The target was the RNA-binding protein KhpA from an Armatimonadota bacterium: MGYGEFVEYCVKGLVANPEAVDIEVIEEGDAYVVRIKTDPEDVGKVIGKNGRLITAIRSIVSAAAEKKGEKAFVKVLTDSDE

Starting antibody Fv (heavy chain H: and light chain L:, each numbered sequentially): VH: EVQLVESGGGLVQPGGSLRLSCAASEFIFSKYIMSWVRQAPGKGLEWVSVIYIGGETNYADSVKGRFTISRDNSKNTLYLQMNSLRAEDTGVYYCARVTATIRMYWGQGTLVTVSS VL: DIQMTQSPSSLSASVGDRVTITCQASQDIYIYLNWYQQKPGKAPKLLIFDATSLETGVPSRFSASGSGTDFTFTISSLQPEDIATYYCHQYFQLPWTFGQGTRLEIK

Modelled complex:
Amino acid sequence: MGYGEFVEYCVKGLVANPEAVDIEVIEEGDAYVVRIKTDPEDVGKVIGKNGRLITAIRSIVSAAAEKKGEKAFVKVLTDSDE
Amino acid sequence: EVQLVESGGGLVQPGGSLRLSCAASEFIFSKYIMSWVRQAPGKGLEWVSVIYIGGETNYADSVKGRFTISRDNSKNTLYLQMNSLRAEDTGVYYCARVTATIRMYWGQGTLVTVSS
Amino acid sequence: DIQMTQSPSSLSASVGDRVTITCQASQDIYIYLNWYQQKPGKAPKLLIFDATSLETGVPSRFSASGSGTDFTFTISSLQPEDIATYYCHQYFQLPWTFGQGTRLEIK
Repeated sequence: MGYGEFVEYCVKGLVANPEAVDIEVIEEGDAYVVRIKTDPEDVGKVIGKNGRLITAIRSIVSAAAEKKGEKAFVKVLTDSDE
Repeated sequence: EVQLVESGGGLVQPGGSLRLSCAASEFIFSKYIMSWVRQAPGKGLEWVSVIYIGGETNYADSVKGRFTISRDNSKNTLYLQMNSLRAEDTGVYYCARVTATIRMYWGQGTLVTVSS
Repeated sequence: DIQMTQSPSSLSASVGDRVTITCQASQDIYIYLNWYQQKPGKAPKLLIFDATSLETGVPSRFSASGSGTDFTFTISSLQPEDIATYYCHQYFQLPWTFGQGTRLEIK
């Protein structure tokens, strides 16, 4: 299961509008970046109380990447980041 | 050019209340995460609170239960209601527009002084 | 909470000098760290995001490196307008925390 598929599964379970979820995995330098786009009103739901949800997603993606000898990071986009 | 203008600072006694405002212009306010960060005189920066586009909020422990962040997208304005003020709340309060990777773009700040 | 410790707390350097500031996190924050410049009497300004990326419009004499717990910020050739206090800022987890700042003065 790839980083994008894992993150998509998690995010769709957290948001009010799963049909608006768009996950893109891009390469930046020597790392993969998982870009999360959601309904703007769902951004806080992905972040979670005290930031706990996004921190958990980031930690799992980073651990999975290290096991493969890779680097991977997770970014939550807003409209200004397109 | 993006503009954030804070107001509502002033002198208040301990236990008092103030409401800060941050007027936003030159960007679509409703599409951004907004935050307050403060700086005590001669000291470093301390994150205070954040409000997400959907209205969810988070607070630093030092202000939780006393401060309330809110936004009015129809007025392009961010608010910070500060109750039960203490001397340690003294400082410059910055409004910030927040993007991906929590890149903050700051206003010029408004001074809050809590003193007898 | 994640504590961010900057070194040094202050320094003086001459125009043209190479300046290095370090920032250490109390736990692994991967690359989720930004650097800000605050000139006297002004609001902070973003210089570096995601540990190493230069913000648009920031002069190339500014750079940064590091990941994990140890981060370095460098001015390759100090200019008079670089008088400021510099802050690192972690956004890996809430509460977001800043280093205590490094005050840079020109001799």

All structures and outcomes here were predicted computationally, and none was checked by experiment.

The first candidate was H:T101S/L:I31L/L:Q93F. In the starting design, H:Thr101 lay against target Lys75, L:Ile31 against target Phe73 and L:Gln93 against target Thr55. The candidate ranked higher and became the incumbent. H:Ser101 now hydrogen-bonded to Lys75, L:Leu31 reached target Lys71 as well as Phe73, and L:Phe93 stayed on Thr55. The new bond and broader packing probably outweighed a lost salt bridge between H:Glu56 and target Lys45, though no single edit could be credited.

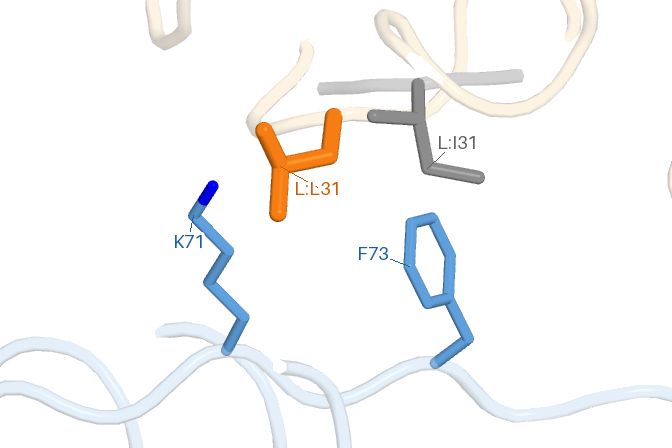
L:I31L beside target Lys71 and Phe73, with the old side chain gray, the new one orange and target residues blue. In every panel, a dashed line is a polar contact in that particular model; the discussion ignores those that don't recur across predictions.

Next came H:Y52D/L:L31P/L:Y32W. H:Tyr52 had touched target Ile47, and L:Leu31 target Lys71 and Phe73. L:Tyr32 had rested on target Arg58 and Phe73 while hydrogen-bonding to the backbone of target Val74. This candidate came out far behind in the prediction. It could not be placed reliably on the target, so its contacts were unknown. Charge beside a hydrophobic residue, a proline-constrained loop and loss of the bonding hydroxyl were all plausible causes.

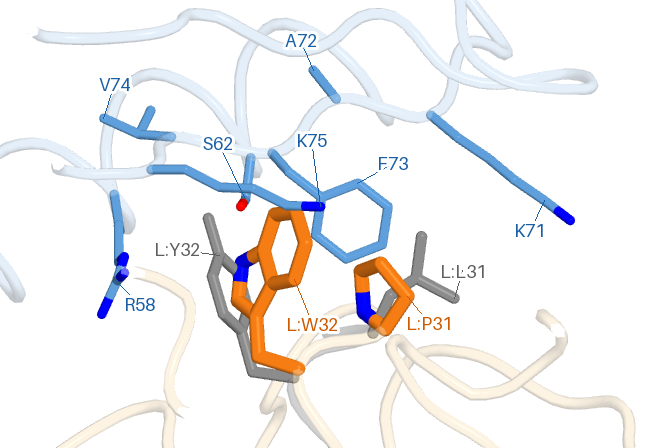
L:Y32W and L:L31P laid onto the incumbent's pose, near target Arg58, Lys71, Phe73 and Val74.

H:S101W/L:Y32W replaced two hydrogen-bonding residues, the serine at target Lys75 and the tyrosine at target Val74. The pair was predicted to be very harmful. Again no dependable binding geometry emerged. Tryptophan has no hydroxyl and may have been too bulky at either site.

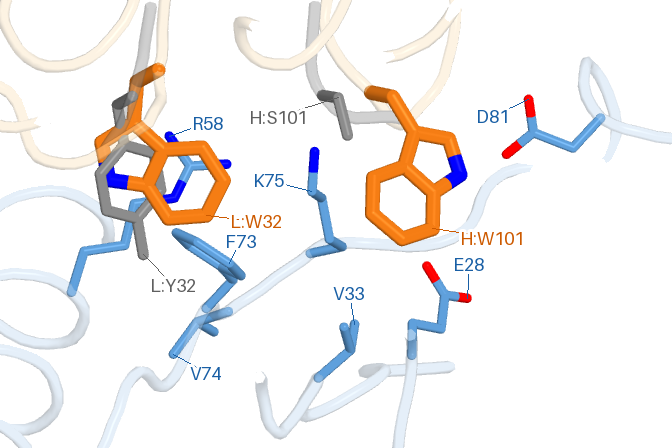
L:Y32W and H:S101W with target residues including Arg58, Phe73, Val74, Lys75 and Asp81.

The single edit H:E56D shortened a CDR-H2 glutamate that leaned on target Gly44. It was predicted to be helpful and was carried forward. H:Asp56 kept that contact and added a hydrogen bond to the glycine's backbone. Since the charge was unchanged, the shorter side chain probably placed its carboxylate better against the main chain.

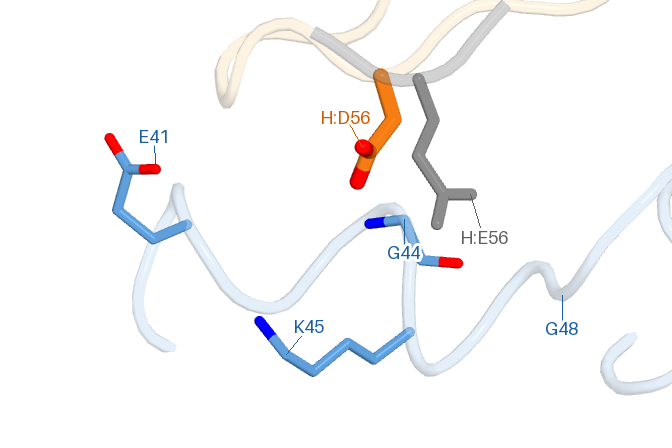
H:E56D with target Glu41, Gly44, Lys45 and Gly48.

In H:S101P/L:F92L, the edits fell on the serine bonded to target Lys75 and on a CDR-L3 phenylalanine spanning target Thr55, Arg58 and Ser59. The result was expected to be a much weaker binder than the incumbent. H:Pro101 touched Lys75 without a hydrogen bond, and L:Leu92 kept its backbone bond to Thr55 but no longer reached Ser59. Either loss, or proline's restriction of CDR-H3, could have been responsible.

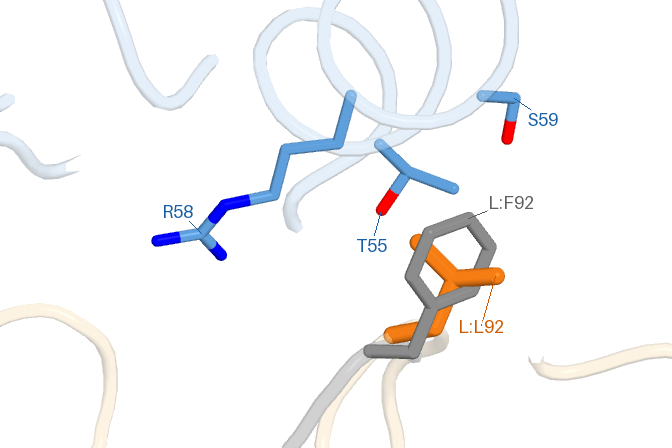
L:F92L against target Thr55, Arg58 and Ser59.

H:Y32L exchanged a CDR-H1 tyrosine that sat against target Ser80. The edit was predicted to be harmless but brought no gain, so the incumbent stayed. H:Leu32 only grazed Ser80, suggesting that the ring's contact had been worth little.

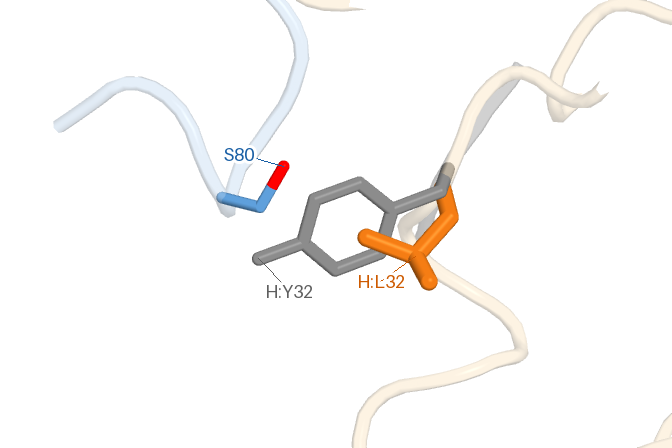
H:Y32L next to target Ser80.

H:Y32M/L:L31K/L:L94E changed the same tyrosine, the leucine on target Lys71 and Phe73, and a CDR-L3 leucine on target Asn50. It ranked far lower. H:Met32 made no lasting contact, and L:Glu94 stayed on Asn50. L:Lys31 formed a salt bridge with target Asp30 but also sat close to the positive Lys71, while the bond from H:Ser101 to target Lys75 disappeared. Repulsion and the lost bond may have cost more than the salt bridge returned.

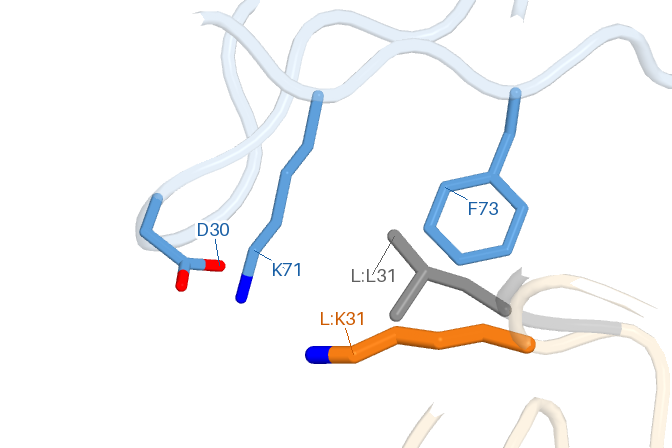
L:L31K among target Asp30, Lys71 and Phe73.

The next candidate was H:Y52W/H:S101D/L:D50L. H:Tyr52 had covered target Val43 and Ile47, while H:Ser101 and L:Asp50 held target Lys75 by a hydrogen bond and a salt bridge, respectively. The prediction put it far behind the incumbent. The binder shifted, with H:Trp52 now on target Ile47, Asn50 and Gly51. H:Asp101 lay near the equally negative target Asp81, and L:Leu50 kept only a contact with target Phe73. Losing both polar links to Lys75 probably contributed, as did the repulsion.

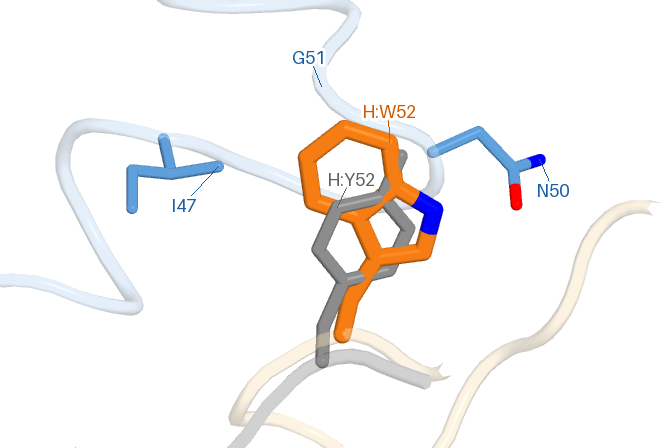
H:Y52W with target Ile47, Asn50 and Gly51, the old binder laid onto the new pose.

H:Y32P/H:I33F altered neighbors in CDR-H1, where the tyrosine had touched target Ser80 and the isoleucine target Thr78. This pair came out ahead in the prediction and became the incumbent. H:Pro32 hardly met the target, but H:Phe33 bridged Thr78 and target Val43, and H:Ala100 gained contact with target Leu77. The larger ring plausibly filled space that isoleucine had left open, although proline may also have helped by shaping the loop.

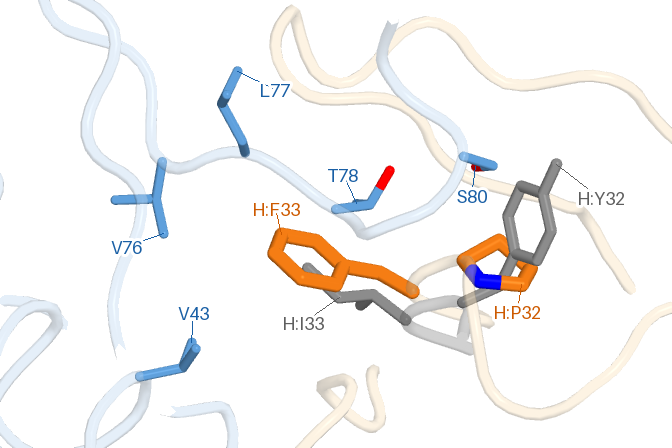
H:I33F and H:Y32P with target Val43, Val76, Leu77, Thr78 and Ser80.

L:L31F/L:L94S replaced the leucine on target Lys71 and Phe73 and the one on target Asn50. The candidate ranked lower and was dropped. L:Phe31 kept both partners, L:Ser94 added a hydrogen bond to the Asn50 backbone, and L:Thr52 gained one to Lys71. These contacts did not explain the decline.

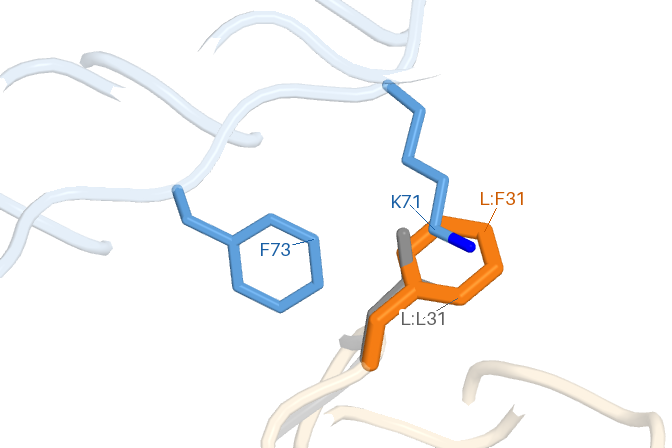
L:L31F beside target Lys71 and Phe73.

With H:I28T/L:L31R, one edit fell on an isoleucine with no stable target contact, the other again on the leucine at target Lys71 and Phe73. A weaker binder was expected from this pair. H:Thr28 remained out of contact, while L:Arg31 kept both partners but brought a positive charge close to Lys71, a likely source of repulsion.

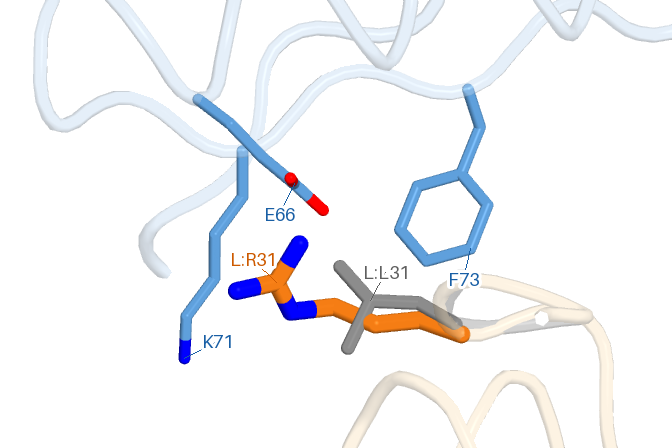
L:L31R with target Glu66, Lys71 and Phe73.

L:Y30T/L:Y91K removed two tyrosines. L:Tyr30 had lain along the target helix at Ser62 and Glu66, and L:Tyr91 had only brushed target Arg58, Phe73 and Lys75. Together the edits were predicted to be harmful. L:Thr30 reached only Ser62, and L:Lys91 made marginal contact with Arg58. Reduced coverage of the helix, or a lysine facing a basic patch, may have accounted for this.

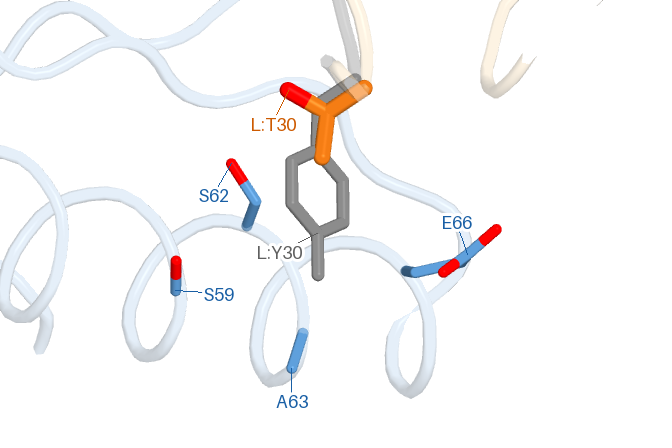
L:Y30T against target Ser59, Ser62, Ala63 and Glu66.

H:P32Q/H:V98Y/L:L31D followed. H:Pro32 had skimmed target Thr78 and Ser80, H:Val98 had skimmed Thr78, and L:Leu31 had rested on target Lys71 and Phe73. It came out behind in the prediction. H:Gln32 stayed peripheral, H:Tyr98 found no lasting partner, and L:Asp31 kept both contacts without forming a salt bridge to Lys71. Elsewhere H:Tyr52 lost target Val43 and H:Asp56 lost its bond to target Gly44, so part of the cost may have arisen indirectly in CDR-H2.

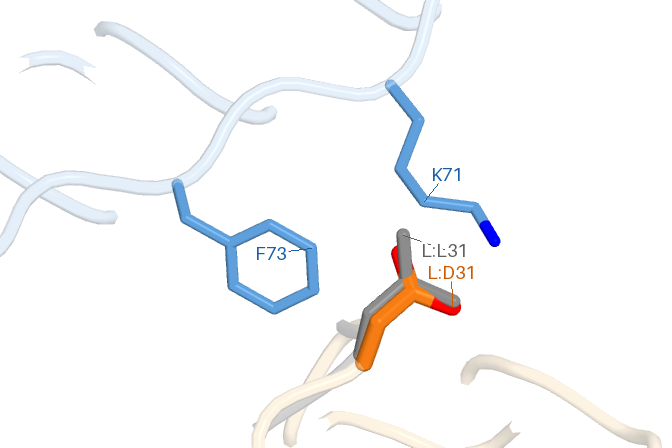
L:L31D next to target Lys71 and Phe73.

H:I28T was then tried alone, on the isoleucine that lay away from the target. It ranked about level with the incumbent and was not kept. The threonine made no stable contact either. This pointed to L:L31R as the harmful part of the earlier pair.

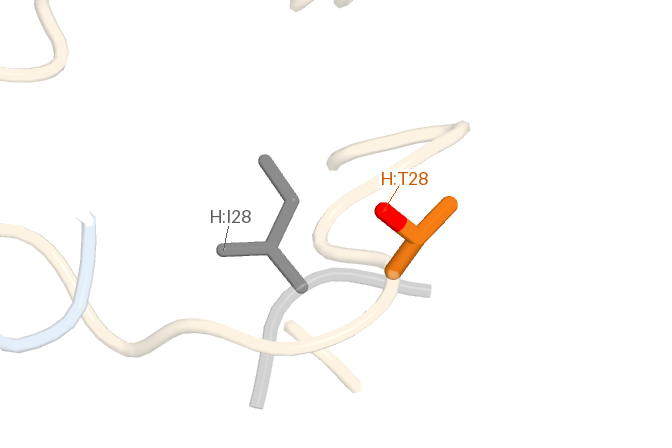
H:I28T with the old binder laid onto the new pose and no target residue near enough to draw.

H:F33L/H:N58D/H:S101T changed the phenylalanine on target Val43 and Thr78, an asparagine at the fringe of target Ile47 and Asn50, and the serine bonded to target Lys75. The candidate was expected to be a much weaker binder. H:Leu33 only grazed Ile47, H:Thr101 touched Lys75 without bonding, and H:Asp56 lost its bond to target Gly44. A new hydrogen bond from H:Asp58 to the Asn50 backbone apparently could not offset these losses.

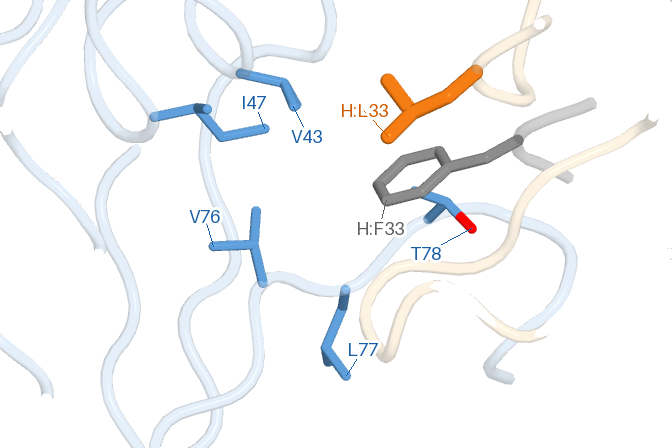
H:F33L with target Val43, Ile47, Val76, Leu77 and Thr78.

The best design overall carried H:Y32P/H:I33F/H:E56D/H:T101S/L:I31L/L:Q93F, ranked far higher than the start and had a confidently predicted interface: VH: EVQLVESGGGLVQPGGSLRLSCAASEFIFSKPFMSWVRQAPGKGLEWVSVIYIGGDTNYADSVKGRFTISRDNSKNTLYLQMNSLRAEDTGVYYCARVTASIRMYWGQGTLVTVSS VL: DIQMTQSPSSLSASVGDRVTITCQASQDIYLYLNWYQQKPGKAPKLLIFDATSLETGVPSRFSASGSGTDFTFTISSLQPEDIATYYCHQYFFLPWTFGQGTRLEIK

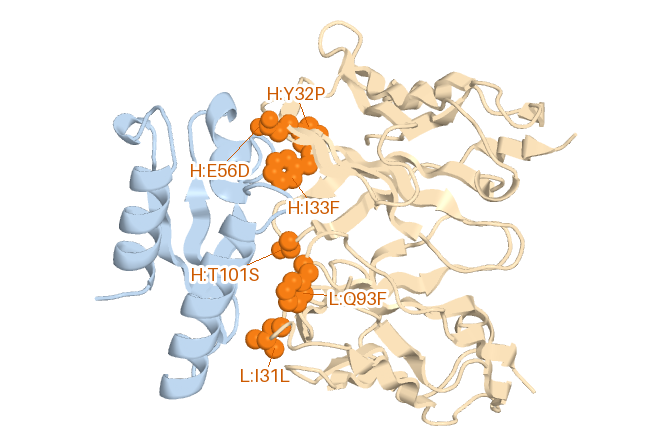
The final complex, with the target pale blue, the binder pale orange and side chains changed from the start as orange spheres.

The predictions favored a binder that met the target's Lys71–Lys75 strand with both packing and polar bonds. L:Leu31 and L:Tyr32 covered target Phe73, the tyrosine also bonded to the strand's backbone, and the small hydroxyl side chain of H:Ser101 joined the acidic L:Asp50 in holding target Lys75. Aromatic rings were favored on either side, with L:Tyr30 and L:Phe92 on the helix running through target Thr55–Glu66, and H:Phe33 and H:Tyr52 around target Val43, Ile47 and Thr78. A short acid, H:Asp56, suited the backbone at target Gly44. That was the only gain traced to one edit, so the other preferences were less certain.

H:Ile28 and H:Tyr32 tolerated substitution. The predictions disfavored candidates that shrank the contacting rings at the favored aromatic positions, gave up the polar bonds to target Lys75, crowded the strand with tryptophan, or put like charges beside target Lys71 or Asp81. Every candidate that replaced L:Leu31 or H:Ser101 ranked lower, although each also carried other edits.